Reshaping a minibinder for an anti-sigma factor antagonist

The starting design is a 66-residue, three-helix minibinder that sits against a largely helical surface of its target, an anti-sigma factor antagonist from Eubacteriales. Every structure and binding outcome here is predicted, not measured.

Target: MFFCKSFEFILFSRGEKMKISYENSSGSLMIRLIGDVDDNGIIKARQDIDRLLEKERYYEVVFDFSGVSFMDSTGIGMLLGRYKKLEKLSVPMYVTGTNKQVDKVFFTSGIYEIICKLA

Starting design: PALFDGLTEDELVELFRTVHDRAVEAYRRANGRDPSREELRDFRGARRREVQRLIRALVERIRRQQ

Computed backbone of the complex, before any changes:
Amino acid sequence: MFFCKSFEFILFSRGEKMKISYENSSGSLMIRLIGDVDDNGIIKARQDIDRLLEKERYYEVVFDFSGVSFMDSTGIGMLLGRYKKLEKLSVPMYVTGTNKQVDKVFFTSGIYEIICKLA
Amino acid sequence: PALFDGLTEDELVELFRTVHDRAVEAYRRANGRDPSREELRDFRGARRREVQRLIRALVERIRRQQ
């Protein structure tokens, strides 16, 4: 059975700027990040992503950054933690939709050595 | 026996930064200048087995220190 679900979270504090949504297309799970990736937003996003990875069925996971203007090293740690989890399950992980700033951060962090960018 | 078992997020960040820095250094030694982004990507691609060996060696080093 295929199902598709999107989450959108209203900011409950002045510092909260980040949301996630997701879509599962026949086992291709896309997780879209929306807003700047910073310390406050990343804690909740990490929890929500982990919840999705526990309850959804998938053969691949794609992180979509088209709604992200800025990223720092906090986002790198979050992605690598999920890569580790998915690698253990033999599930490929991809990234897509990066702007120039995010792409540069990903390149210099070394994550493109293990995580493929989709066009 | 997953490759990154036992490593924290911070250890992973540092591991892959090290992989990047080592590739830049190796390119500089071979070519006498710093690489562009595309040049480094091609350089690493041509040395994929070397990069994989470095990753495994770094994981083993981190595990010994725990």

The binder's opening loop rests on target Tyr83, Lys84 and Lys88. Its first helix pairs Glu9 with two target arginines and lays Leu12, Val13 and Phe16 across target Ile76, Leu80 and Ile114. Farther along, His20, Arg37 and Leu40 gather around target Phe107.

Binder Ala2, in the opening loop, rests against target Lys88. Is Ala2Gly expected to increase affinity?

Result: Yes, an increase is expected, and this mutant becomes the running best. Gly2 only grazes the target, but Leu3 gains a backbone hydrogen bond to target Glu87 and Asp5 settles against target Lys88. Glycine's flexibility may let its neighbours fit better.

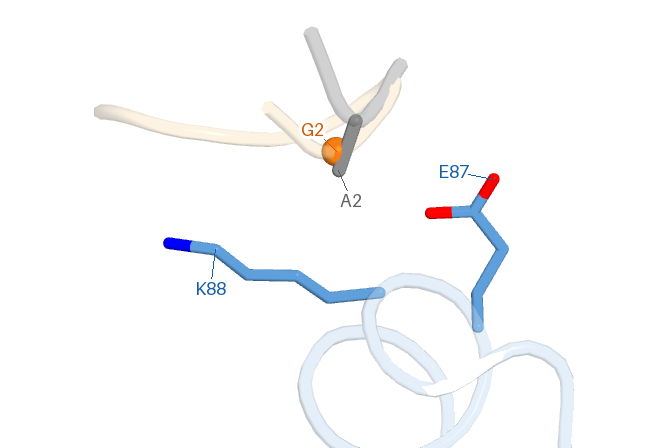
Ala2Gly beside target Glu87 and Lys88, with the old side chain gray, the new one orange and target residues blue. Throughout, dashed lines are the polar contacts of just the one model drawn; a bond that most other predictions lack is treated as absent in the text.

Phe16, in the first helix, contacts target Leu80, Gly110 and Ile114. Can I order Phe16Met without worrying about losing binding?

Result: Yes, predicted binding holds steady, though the running best keeps Phe16. Methionine meets the same partners plus target Glu113, so either hydrophobic side chain seems adequate in this setting.

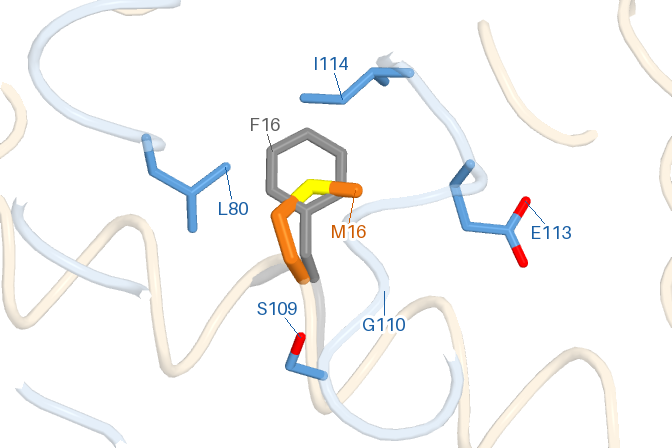
Phe16Met among target Leu80, Gly110, Glu113 and Ile114.

Binder loop residue Arg44 forms a salt bridge with target Glu113. Gain, loss or no change from Arg44Leu?

Result: A large predicted loss. Leu44 merely brushes target Thr108, and the binder shifts. Leucine cannot replace the charge pair, which probably helps position this version of the binder.

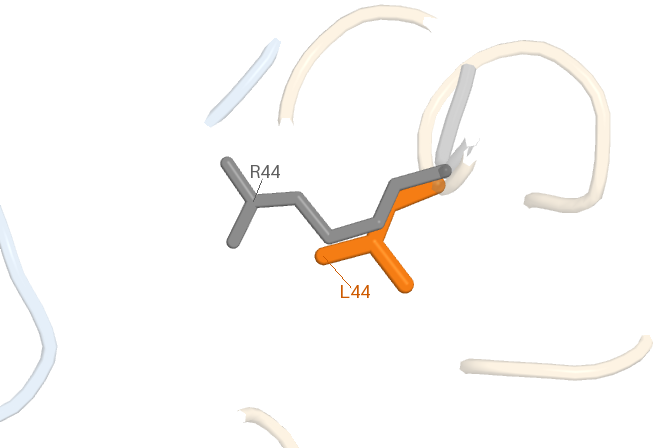
Arg44Leu, with the old binder laid onto the mutant's pose.

Gly2 grazes target Glu87 and Lys88, while Val13 in the first helix meets target Ile76. Would swapping the running best for Gly2Ala + Val13Pro improve our hit?

Result: No, a major setback is predicted, with no reliable placement on the target. Proline may disrupt the helix, although the mutant also undoes the helpful glycine.

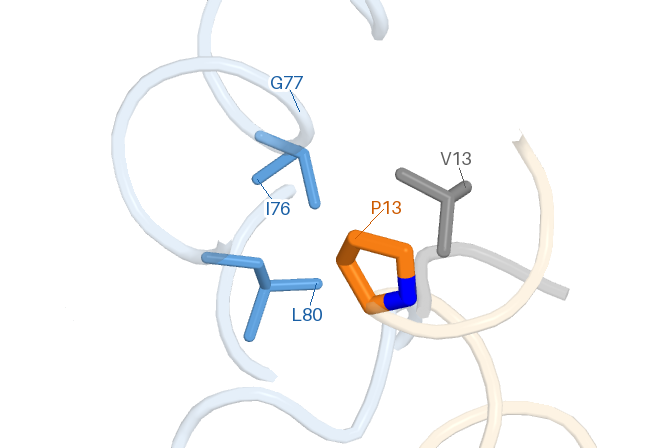
Val13Pro overlaid on the earlier pose, near target Ile76, Gly77 and Leu80.

Glu9, in the first helix, forms salt bridges with target Arg46 and Arg82. Could you let me know whether Glu9Arg is likely to hurt the interaction?

Result: Yes, it is predicted to hurt badly, and no convincing complex emerges. A positive side chain facing two arginines probably turns attraction into repulsion.

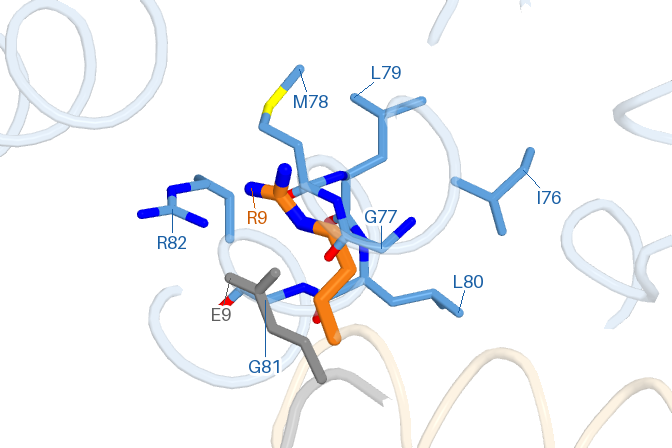
Glu9Arg overlaid on the earlier pose, near target Gly77, Gly81 and Arg82.

Leu3 makes a backbone hydrogen bond to target Glu87, and Val51 in the third helix skims target Glu113. Does Leu3Asn + Val51Pro raise binding?

Result: It doesn't; predicted binding falls sharply, and the binder's placement is uncertain. Proline may break the third helix, but the two effects cannot be separated.

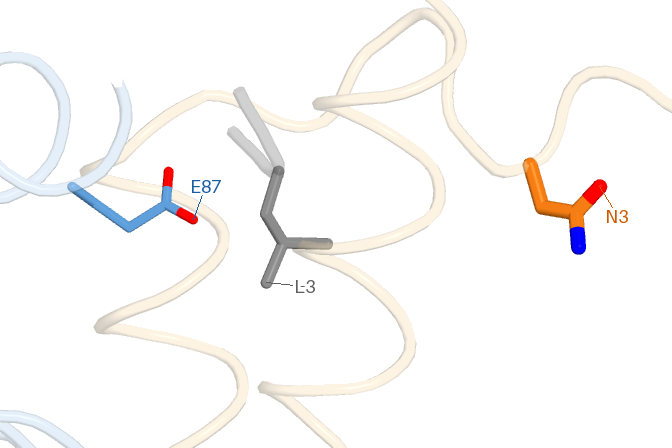
Leu3Asn overlaid on the earlier pose, beside target Glu87.

Phe16 sits on the target's Leu80 patch, and loop residue Asp34 has no steady partner. In the second helix, Arg37 pairs with target Asp103 and joins Leu40 on target Phe107. Is Phe16Met + Asp34Ala + Arg37Glu + Leu40Val expected to increase affinity?

Result: Yes, an increase is expected, and all four mutations carry forward. Val40 and Arg41 reach target Tyr112, and His20 hydrogen-bonds to target Glu113, which Arg44 releases. These additions may outweigh placing Glu37 near the like charge of target Asp103, but no single mutation can take the credit.

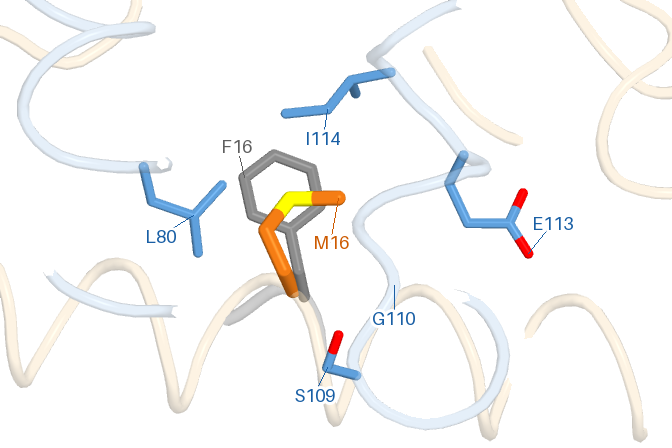
Phe16Met beside target Leu80, Gly110 and Ile114.

Binder loop residue Phe43 nestles against target residues Glu113 through Cys116. Can I order Phe43Tyr without risking binding?

Result: No, predicted binding drops. Tyr43 keeps no steady contact, and His20 loses its hydrogen bond to target Glu113. The site may have no room or partner for the added hydroxyl.

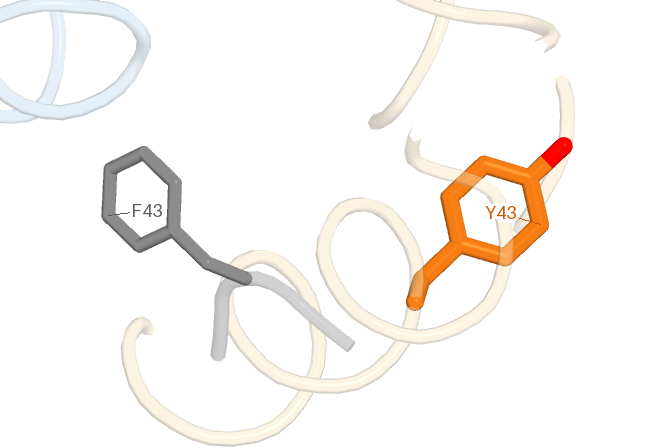
Phe43Tyr, with the old binder laid onto the mutant's pose.

Leu3, in the opening loop, holds target Glu87 through a backbone hydrogen bond. Gain, loss or no change from Leu3Arg?

Result: A large predicted loss, without a dependable binding pose. The backbone contact does not explain why the side chain matters so much.

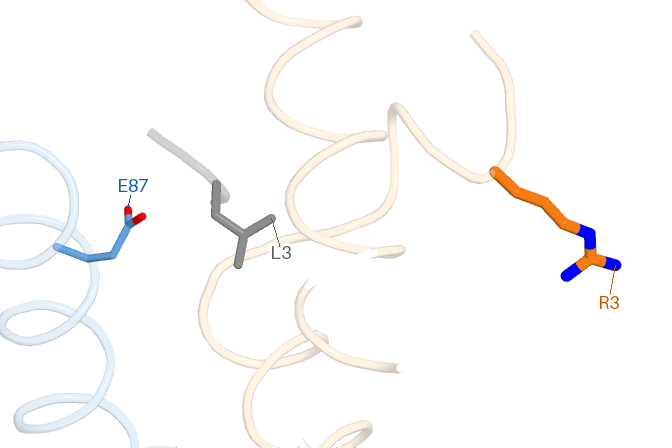
Leu3Arg overlaid on the earlier pose, beside target Glu87.

In the first helix, Leu12 lies against target Leu80 and Lys84, while His20 hydrogen-bonds to target Glu113 and the Phe107 backbone. Would Leu12Tyr + His20Asn improve on the running best?

Result: No, a severe setback is predicted, with no clear docking position. Tyrosine may be too bulky, or asparagine too short to bridge histidine's partners.

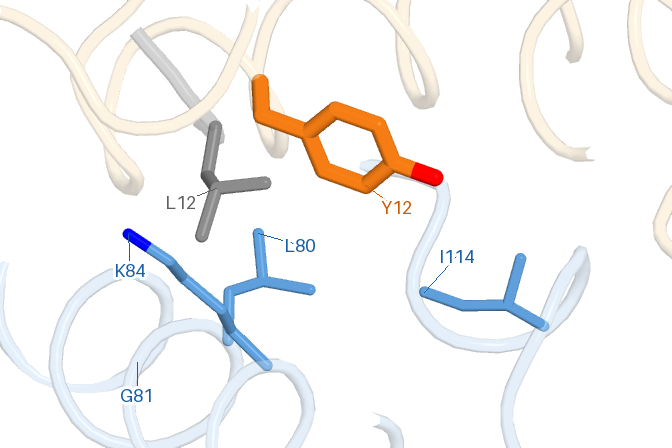
Leu12Tyr overlaid on the earlier pose, near target Leu80, Lys84 and Ile114.

Met16 touches target Leu80, Gly110 and Ile114. Could you tell me whether the reversal Met16Phe is likely to hurt?

Result: Yes, predicted binding suffers greatly. Phe16 keeps those partners, but Val40 loses target Tyr112, and Phe43 loses target Ile114 and Cys116. This exchange was neutral earlier, so flexible methionine seems to matter once the other mutations are present.

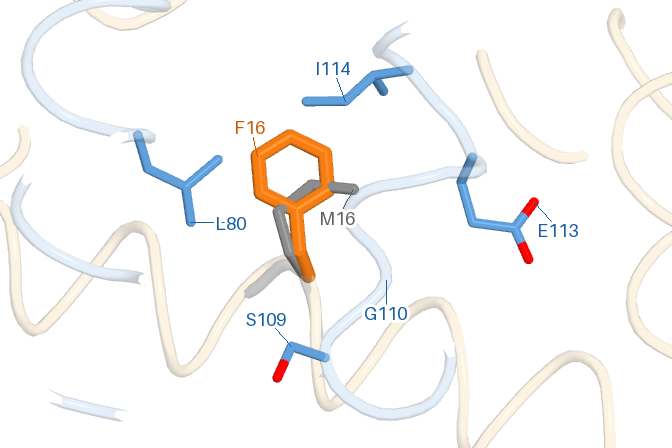
Met16Phe among target Leu80, Gly110 and Ile114.

Arg41, in the second helix, leans on target Tyr112 and Lys117. Arg48, in the third, hydrogen-bonds to the backbone of target Glu113. Does Arg41Asn + Arg48Tyr raise binding?

Result: It does in the prediction, and both mutations join the running best. Asn41 hydrogen-bonds to the backbone of target Tyr112, Ile115 and Lys117, Tyr48 hardly touches the target, and Glu37 gains a salt bridge to target Lys117. A short amide that both donates and accepts hydrogen bonds plausibly suits exposed backbone, though neither mutation is tested alone.

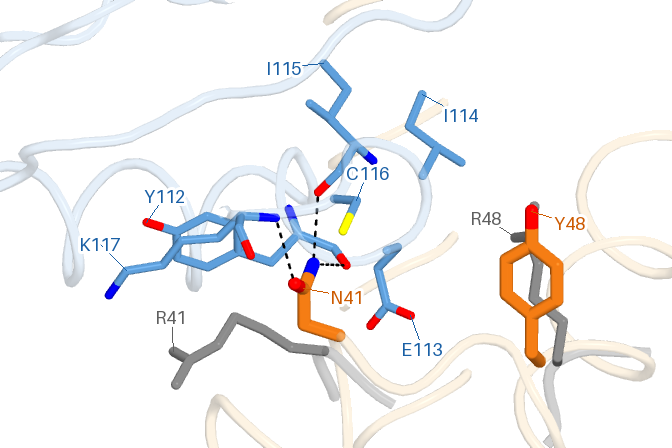
Arg41Asn + Arg48Tyr along target Tyr112 through Lys117.

Glu37 pairs with target Lys117. In the third helix, Val51 rests on target Glu113, while Tyr48 and Ile55 skim target Glu113 and Ile114 respectively. Is Glu37Tyr + Tyr48His + Val51Gly + Ile55Phe expected to increase affinity?

Result: No; a large decrease is expected. Tyr37 hydrogen-bonds to target Asp103 and Phe55 adds packing, but the salt bridge to target Lys117 disappears, as does Asn41's bond to target Tyr112. Those losses may dominate, and glycine may also loosen the helix.

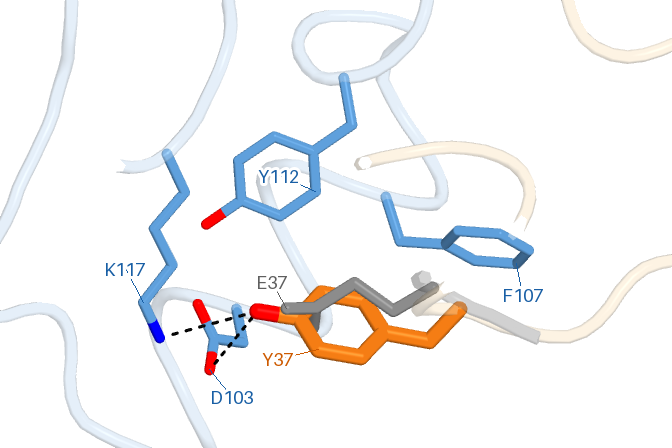
Glu37Tyr among target Asp103, Phe107, Tyr112 and Lys117.

His20 and Glu37 contact target Phe107, which loop residue Ser36 grazes, and Phe43 covers target Tyr112 through Cys116. Can I safely order His20Ala + Ser36Tyr + Glu37Asp + Phe43Tyr?

Result: No, predicted binding drops steeply, leaving no trustworthy pose. Phe43Tyr was already unfavorable alone, and removing histidine's hydrogen bonds probably adds to the damage.

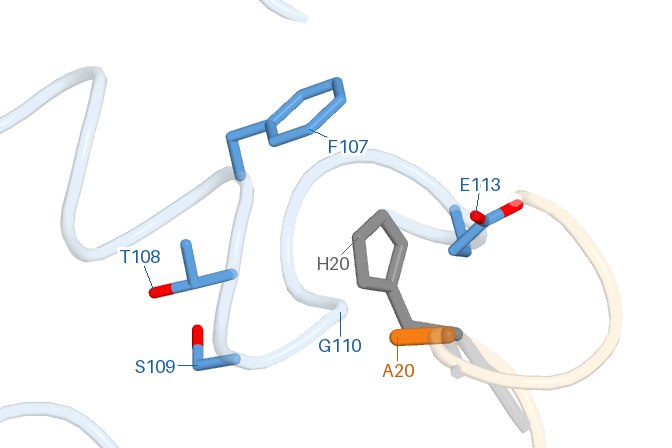
His20Ala overlaid on the earlier pose, near target Phe107, Thr108 and Glu113.

Glu9 bridges target Arg46 and Arg82, while Gly2, Pro35 and Tyr48 touch the target only lightly. Gain, loss or no change from Gly2Ile + Glu9Pro + Pro35Phe + Tyr48Thr?

Result: A large predicted loss, with no settled placement. Removing Glu9's negative charge is a plausible cause, consistent with Glu9Arg, but the other mutations may contribute.

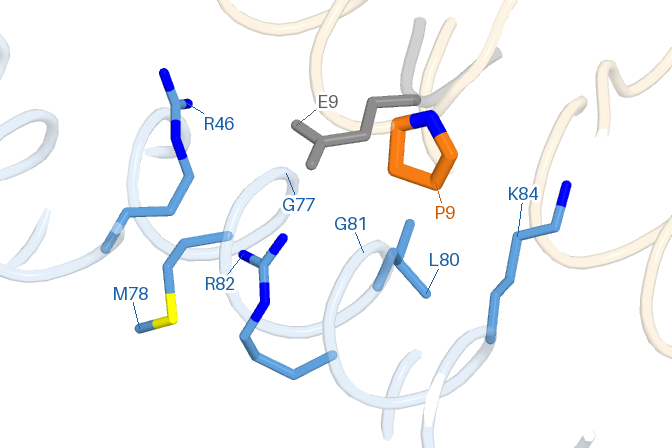
Glu9Pro near target Arg46, Gly81 and Arg82.

Phe43 lies along target Tyr112 through Cys116, and Tyr48 brushes target Glu113. Would switching to Phe43Val + Tyr48Arg improve our hit?

Result: No, a major setback is predicted. Val43 has no lasting contact, and Glu37 loses its salt bridge to target Lys117. Valine is probably too short to fill the ring's place.

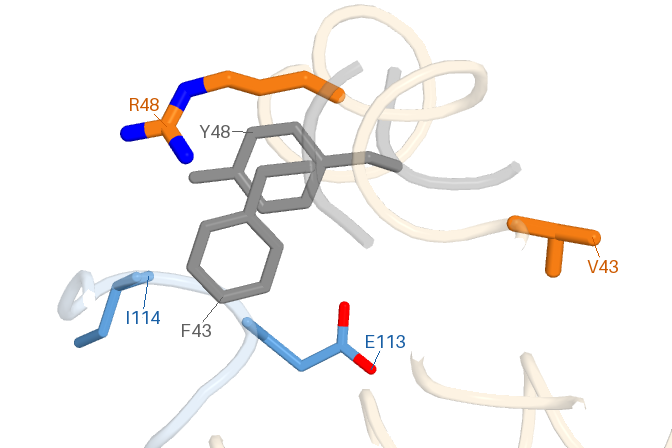
Phe43Val + Tyr48Arg near target Glu113 and Ile114, with the old binder laid onto the mutant's pose.

Arg17 grazes target Thr108 and Ser109, His20 and Val40 contact target Phe107 and Glu113, and Asn41 grips the target backbone. Could you let me know whether Arg17Lys + His20Phe + Val40Leu + Asn41Gln is likely to hurt?

Result: Yes, severe harm is predicted. Phe20 and Gln41 touch target Phe107 but make none of their predecessors' hydrogen bonds, and Leu40 scarcely engages. Phenylalanine lacks histidine's polar atoms, and the longer side chains at 40 and 41 may spoil a close fit.

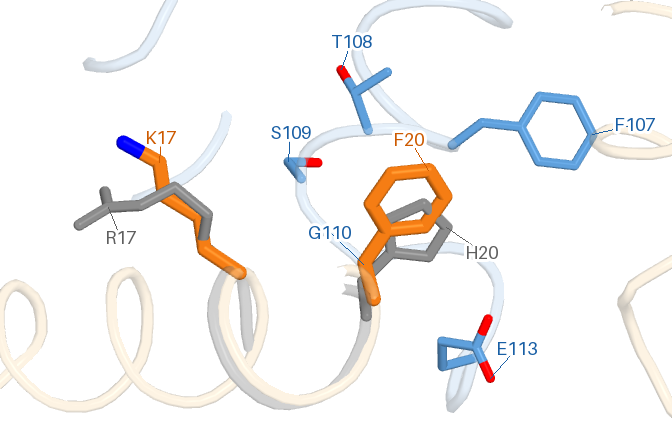
His20Phe + Arg17Lys near target Phe107, Thr108, Ser109 and Glu113.

Glu37 lies near target Asp103, rests on target Phe107 and Tyr112, and pairs with target Lys117. Does Glu37Arg raise binding?

Result: It doesn't; predicted binding is far lower. The binder docks differently, with Arg37 pairing with target Asp36. Arginine was accommodated in the starting design, but the running best puts this position near target Lys117, which probably repels it.

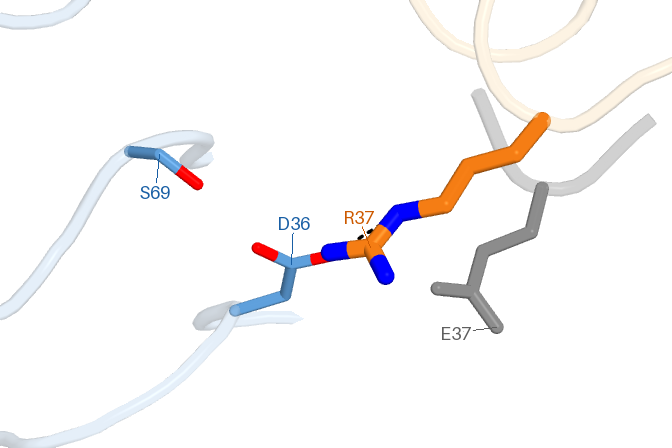
Glu37Arg near target Asp36 and Ser69, with the old binder laid onto the mutant's pose.

The best design overall carries Ala2Gly + Phe16Met + Asp34Ala + Arg37Glu + Leu40Val + Arg41Asn + Arg48Tyr. It is predicted to bind far better than the start, with a confidently modelled interface.

Final design: PGLFDGLTEDELVELMRTVHDRAVEAYRRANGRAPSEEEVNDFRGARYREVQRLIRALVERIRRQQ

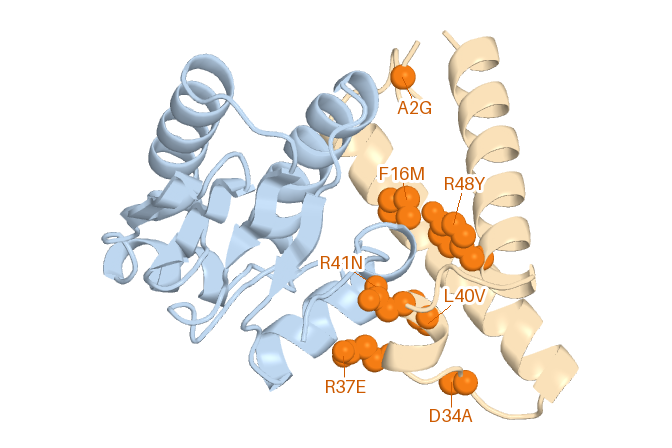
The final complex, with the target pale blue, the binder pale orange and side chains that differ from the start as orange spheres.

For this target, the predictions favor a first helix with negative Glu9 facing target Arg46 and Arg82, hydrophobic Leu12, Val13 and flexible Met16 over the patch around target Leu80, and His20 hydrogen-bonding to target Phe107 and Glu113. In the opening loop, they favor glycine at position 2 with Leu3 retained.

Along target Tyr112 through Lys117, they favor acidic Glu37, compact Val40, the short amide of Asn41 and the plain aromatic ring of Phe43. The evidence for binder positions 12, 13, 20, 40 and 41 comes only from combined mutations and is less certain.

The predictions disfavor arginine at binder positions 3 and 9, tyrosine at 43 and, probably, prolines in the helices. Once the second helix engages target Tyr112 and Lys117, they also disfavor returning to Phe16 or Arg37, so each side chain is best judged in the design that will carry it.